The target is an SMI1/KNR4 family protein from the gut bacterium Collinsella aerofaciens; the sequence used may be one domain of it.

Target sequence: MSDVYQGLSGLPNFRCLGAADSGAITEAEAKLGLSFSKEYRSYLESCSFASVNGHELTGICKSPRLDVVGATRAERGNWPDIDPAWYVLERTGVDGIVAWQDADGIVYFSIPGSGYMVVCDSLLEYVKR

The binder is a nanobody, a single antibody domain that makes most of its contacts through three loops, CDR1 to CDR3. Residues in both chains are numbered sequentially, not by an antibody scheme.

Starting binder sequence: EVQLVESGGGVVQPGGSLRLSCAASGSISRFVVYAWYRQAPGKQRELVALILRRGRTKSADSVKGRFTISRVNAKDTVYLQMNSLRPEDTALYYCYMYDIIGYTLDEYWGQGTLVTVSS

Every structure and every verdict on binding below was computed from a modelled interface; nothing was measured.

The starting nanobody was modelled against a site with two characters. Its middle is a largely nonpolar strand surface, including the target's I106, F109, M117, V118 and V119. Around it lie charged and polar residues: D104, D121, S122, E125 and R129. The binder's CDR2 supplied L52, R53, R54, R56 and K58, mostly facing the acidic side, while Y98, I100, Y103 and L105 of CDR3 covered the nonpolar strands. Each round below changed the parent sequence, meaning the best design so far.

## Round 1: R56K/Y98R

R56K in CDR2 and Y98R in CDR3 were made together, and predicted binding was essentially unchanged, so the starting design remained the parent sequence. K56 kept what R56 had done, a hydrogen bond to the backbone of the target's D104 and packing on I106. R98 kept the hydrogen bond to the backbone of V118 but lost Y98's packing on M117 and V118. Lysine probably stood in for arginine at 56 because both are long and positively charged.

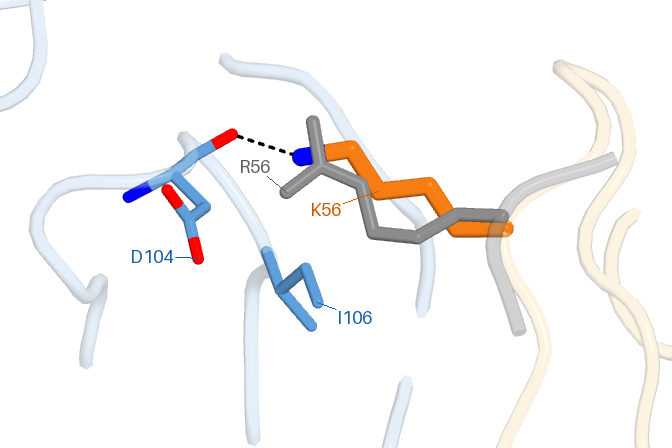
The R56K edit near the target's D104 and I106, with the old side chain in gray, the new one in orange and the target's residues in blue. Dashes in these pictures mark polar contacts in a single prediction; a bond that most other predictions lack is treated as absent in the text.

## Round 2: R53K/R54K/Y98W/I100G

This set joined two CDR2 edits, R53K and R54K, to two in CDR3, Y98W and I100G. Together they were predicted to be severely damaging, and the parent sequence stayed as it was. In the parent, R53 and R54 formed salt bridges with E125 and D121, Y98 packed on M117 and V118, and I100 packed on F109 and V119. The variant gave no reliable placement on the target, so its new contacts cannot be read. Glycine at 100 has no side chain to fill a nonpolar patch, which may have contributed, but the four effects cannot be separated.

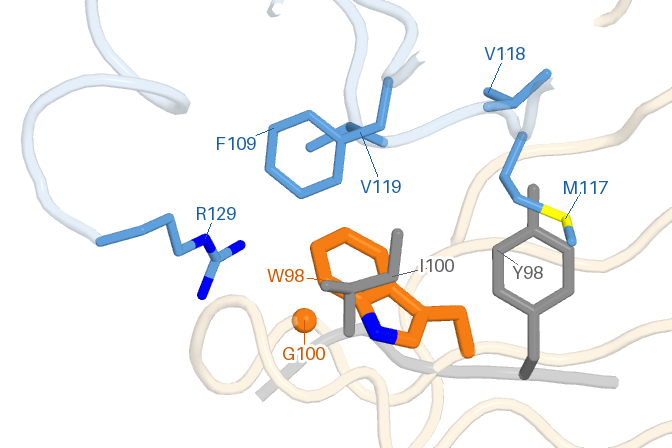
The Y98W and I100G edits near the target's F109, M117, V118, V119 and R129.

## Round 3: L52R

L52R, a single edit in CDR2, was expected to enhance affinity, and it was carried into the parent sequence. L52 had packed on the target's V118 and D121. R52 still packed on V118, added I106, and formed a salt bridge with D121. Some neighboring contacts went: R54 lost its hydrogen bond to S122, and R56 lost its contacts with D104 and I106. The likely gain was a positive charge placed beside an acidic residue.

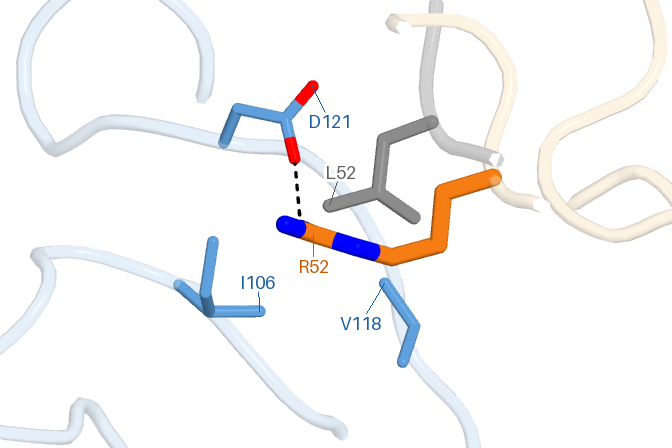
The L52R edit near the target's I106, V118 and D121.

## Round 4: Y98N

With R52 in place, Y98N in CDR3 was tested alone. Predicted binding was greatly reduced, and the parent sequence did not change. Y98 had packed on M117 and made a side-chain hydrogen bond to the backbone of V118; N98 left the model without a dependable pose. Asparagine is polar but small, and it probably could not replace the tyrosine ring against M117.

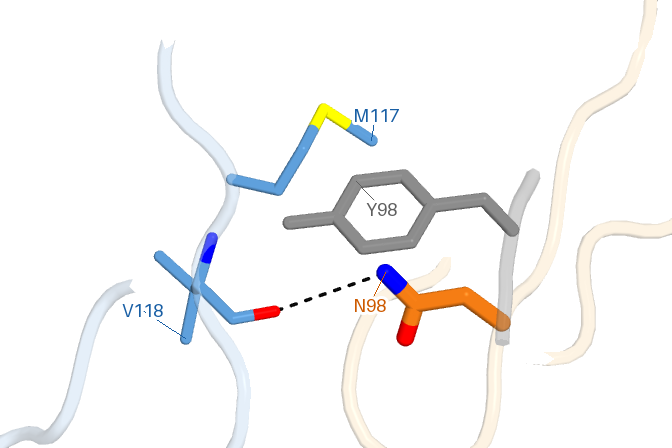
The Y98N edit near the target's M117 and V118.

## Round 5: Y98R

The same tyrosine was next changed to arginine, again alone. Y98R was predicted to be very harmful here, and the parent sequence was kept. The contacts at stake were those of round 4, with M117 and V118, and again no trustworthy pose emerged. Arginine is long enough to reach but has no aromatic ring, which may matter. Yet the same edit had been tolerated beside R56K when position 52 was leucine, and the contacts do not explain the difference.

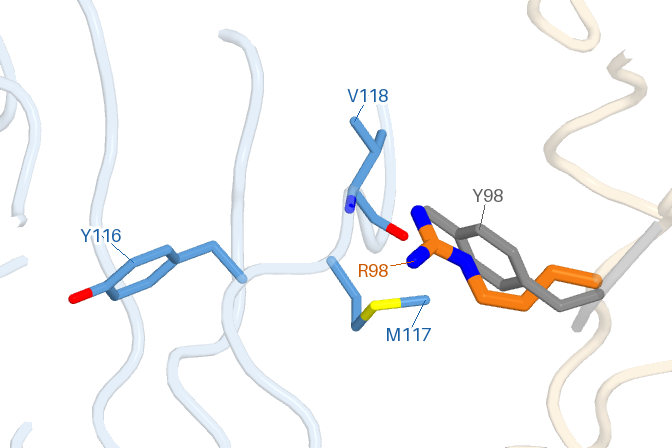
The Y98R edit, laid onto the earlier design's pose, near the target's Y116, M117 and V118.

## Round 6: Y103G

Y103G, farther along CDR3, was expected to reduce affinity sharply, so the parent sequence stood. Y103 had packed on the target's T92, V94, I97 and F109. Glycine offers no side chain to cover them, a plausible reason that the modelled complex lost its definition.

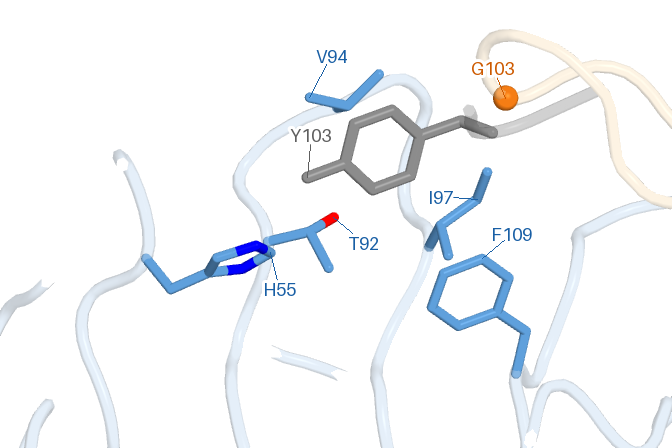
The Y103G edit, laid onto the earlier design's pose, near the target's H55, T92, V94, I97 and F109.

## Round 7: Y96R/Y98D/I100L/G102K

Four CDR3 edits, Y96R, Y98D, I100L and G102K, were combined. The set was predicted to be strongly damaging, and the parent sequence was retained. The binder shifted on the target. R96 packed on M117 and D98 on V119, but L100 lost I100's packing on F109 and V119, and K102 lost the backbone hydrogen bond G102 had made to R129. The weakened nonpolar contact at 100 is one possible cause; the set does not isolate it.

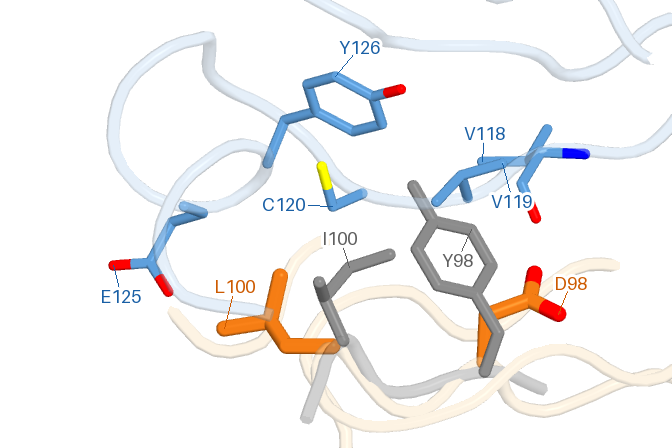
The I100L and Y98D edits, with the old binder laid onto the new pose, near the target's V118, V119, C120, E125 and Y126.

## Round 8: R52T/R56K/Y98R/L105D

R52T and R56K in CDR2 were joined with Y98R and L105D in CDR3. Predicted binding was improved, and all four edits entered the parent sequence. The pose moved again. T52 gave up R52's salt bridge but hydrogen-bonded to D121. K56 hydrogen-bonded to the backbone of D104 and packed on I106 and D121, R98 packed on V119, and D105 lost L105's contact with M117. The binder's framework Y37 gained hydrogen bonds to the backbones of Y116 and V118. The new footing may be what made R98 acceptable, but no single edit can be credited.

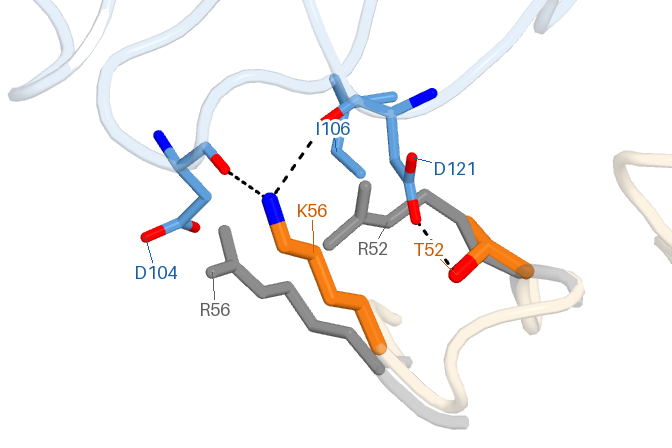
The R52T and R56K edits, with the old binder laid onto the new pose, near the target's D104, I106 and D121.

## Round 9: R53S/G102L/Y103K/E107T

R53S in CDR2 was combined with G102L, Y103K and E107T in CDR3. The group was predicted to be harmless but no better, so none of it was carried forward. None of the four new side chains held a steady contact, and K103 gave up Y103's packing on T92, V94, I97 and F109. Elsewhere, D105 formed a salt bridge with the target's R129, while R98 came close to that same positive charge. These opposing changes may have balanced.

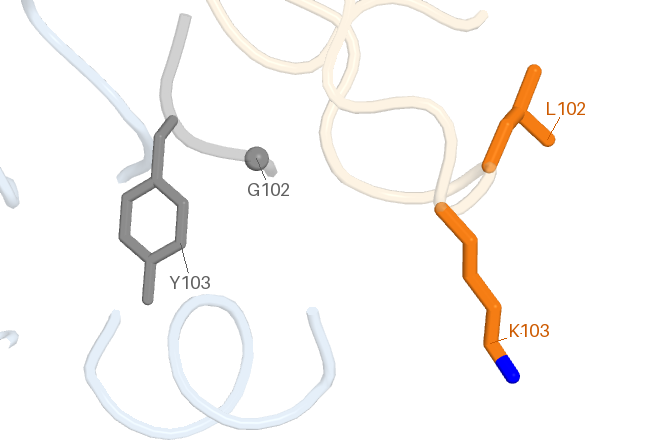
The Y103K and G102L edits, with the old binder laid onto the new pose; no target residue is close enough to be drawn.

## Round 10: Y103R

Y103R was made alone and was predicted to be advantageous, so it joined the parent sequence. R103 made no steady contact, and Y103's packing on T92, V94, I97 and F109 disappeared. In CDR2, L50 gained packing on Y108, and T52 and K58 gained packing on I106. The contacts do not clearly explain why losing the tyrosine helped.

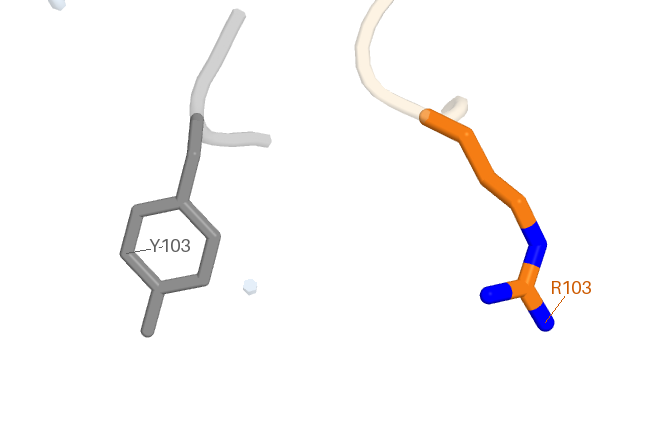
The Y103R edit, with the old binder laid onto the new pose; no target residue is close enough to be drawn.

## Round 11: D99Q/I100Y

D99Q and I100Y, neighbors in CDR3, were predicted to be harmful together, and the parent sequence was left alone. Neither D99 nor Q99 touched the target steadily. I100 had packed on V119, C120, E125 and R129, whereas Y100 kept only R129. The lost packing fits the result, but the pair does not show which edit caused it.

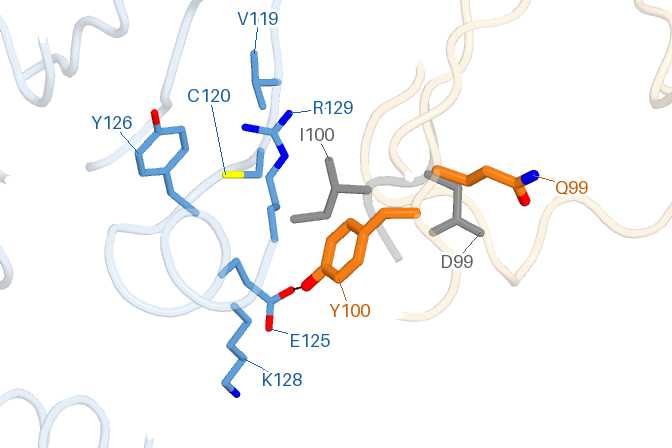
The I100Y and D99Q edits near the target's V119, C120, E125, Y126, K128 and R129.

## Round 12: Y96I

For Y96I, a single CDR3 edit, a large loss of affinity was expected, and the parent sequence was unchanged. Y96 had packed on V118 and used its side chain to hydrogen-bond to that residue's backbone. Isoleucine is nonpolar and cannot make such a bond, a likely reason that no convincing pose was found.

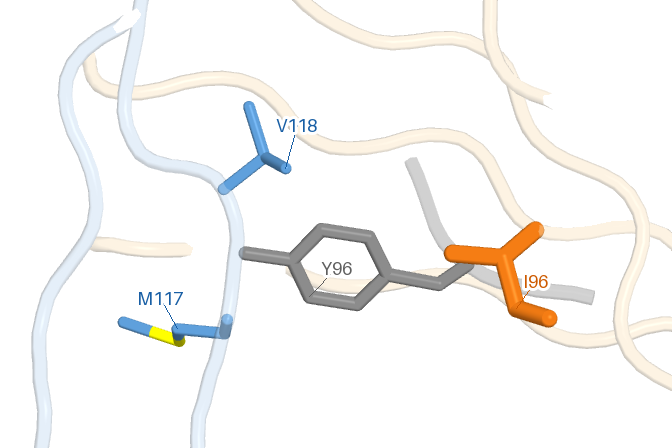
The Y96I edit near the target's M117 and V118.

## Round 13: Y96W

Tryptophan was tried at the same place. Y96W was predicted to be highly damaging, and the parent sequence persisted. Tryptophan keeps an aromatic surface but is bulkier and lacks tyrosine's hydroxyl, so it probably fitted poorly where Y96 had met V118. Its own contacts could not be judged, since the pose was unreliable.

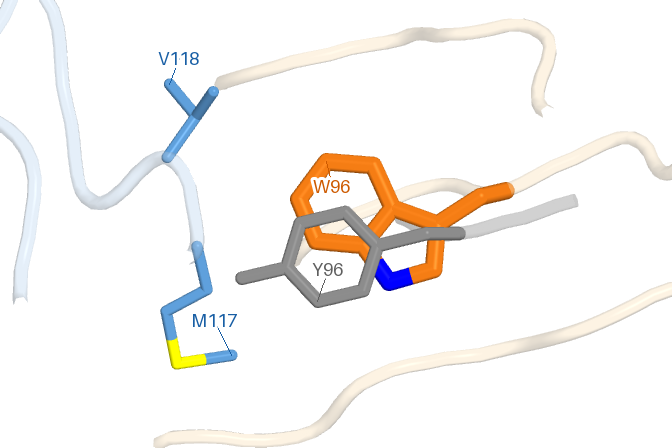
The Y96W edit near the target's M117 and V118.

## Round 14: Y96S/R98I

Y96S and R98I were changed together in CDR3. Predicted binding fell steeply, and neither edit was kept. Y96 had made its paired contacts with V118; R98 had packed on V119, close to the like charge of R129. Serine has a hydroxyl but no ring, so it probably could not do all of Y96's work. With the pose unresolved, R98I cannot be judged separately.

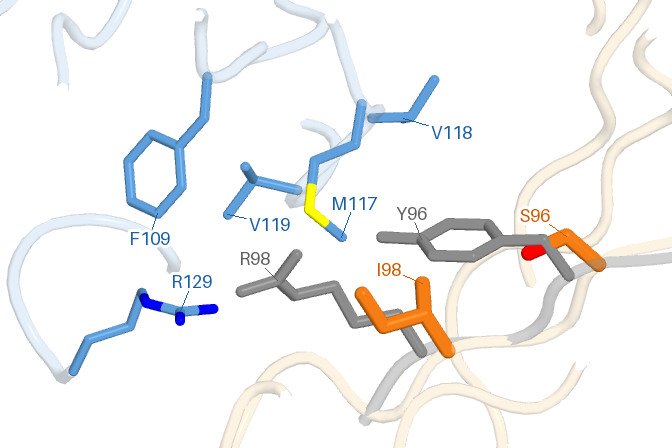
The R98I and Y96S edits near the target's F109, M117, V118, V119 and R129.

## Round 15: I100Y/I101L

I100Y returned, this time with I101L beside it in CDR3. The pair was predicted to be helpful, and both edits entered the parent sequence. Y100 kept I100's packing on V119, C120, E125 and R129, added Y126, and hydrogen-bonded to the backbone of Y126. L101 packed on E125 and K128, where I101 had held nothing steadily. The larger contact surface probably helped, though the two edits were not separated.

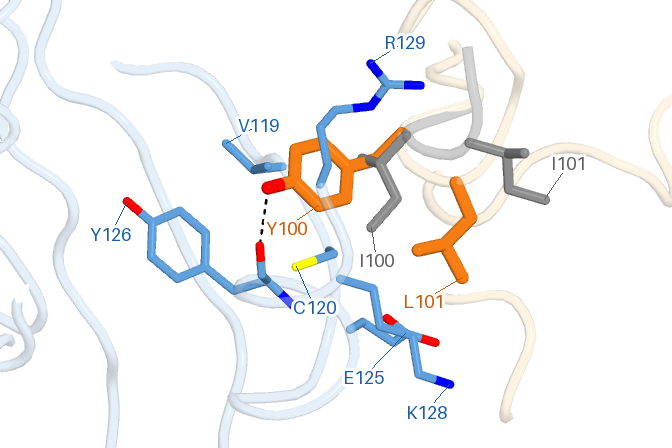
The I100Y and I101L edits near the target's V119, C120, E125, Y126, K128 and R129.

## What this target wants from a binder

The sequence from round 15 was the best overall, and its binding was predicted to be far stronger than the starting design's.

Final binder sequence: EVQLVESGGGVVQPGGSLRLSCAASGSISRFVVYAWYRQAPGKQRELVALITRRGKTKSADSVKGRFTISRVNAKDTVYLQMNSLRPEDTALYYCYMRDYLGRTDDEYWGQGTLVTVSS

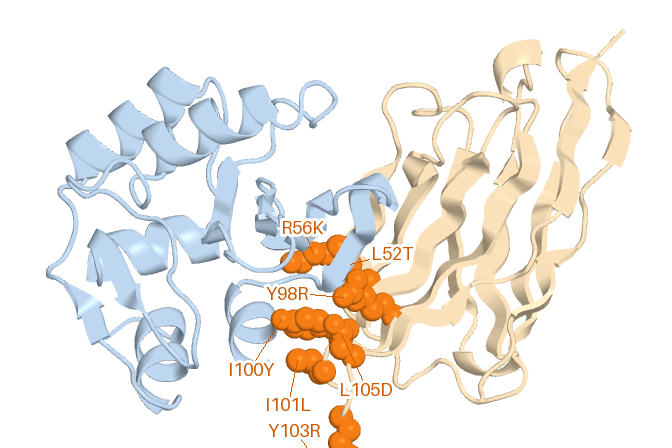
The whole final complex, with the target in pale blue, the binder in pale orange and the side chains that differ from the start as orange spheres.

The predictions favor a binder that covers the nonpolar strands while answering the charges around them. The firmest lesson is position 96: keep tyrosine, whose ring and hydroxyl both serve V118. Isoleucine and tryptophan each failed alone, and serine and arginine failed in company.

In CDR2, position 52 favors a side chain that can engage D121. Arginine improved on leucine, and threonine worked within a successful group. Position 56 suits a long, positive side chain near D104, either arginine or lysine. R54, which in the final model bridges D121 and E125, is best kept, though its only replacement was tested among other edits.

In CDR3, position 100 calls for a side chain that covers V119 and C120. Isoleucine served, and tyrosine served with L101 but not with Q99; glycine and leucine appeared only in failed groups. Positions 98 and 103 depend on the pose. Replacing Y98 alone was costly early on, yet arginine was accepted there after the binder shifted. Glycine at 103 failed before that shift, while arginine was favored after it. Avoid, then, carrying a verdict from one pose to another, or trimming a side chain that is covering the nonpolar strands.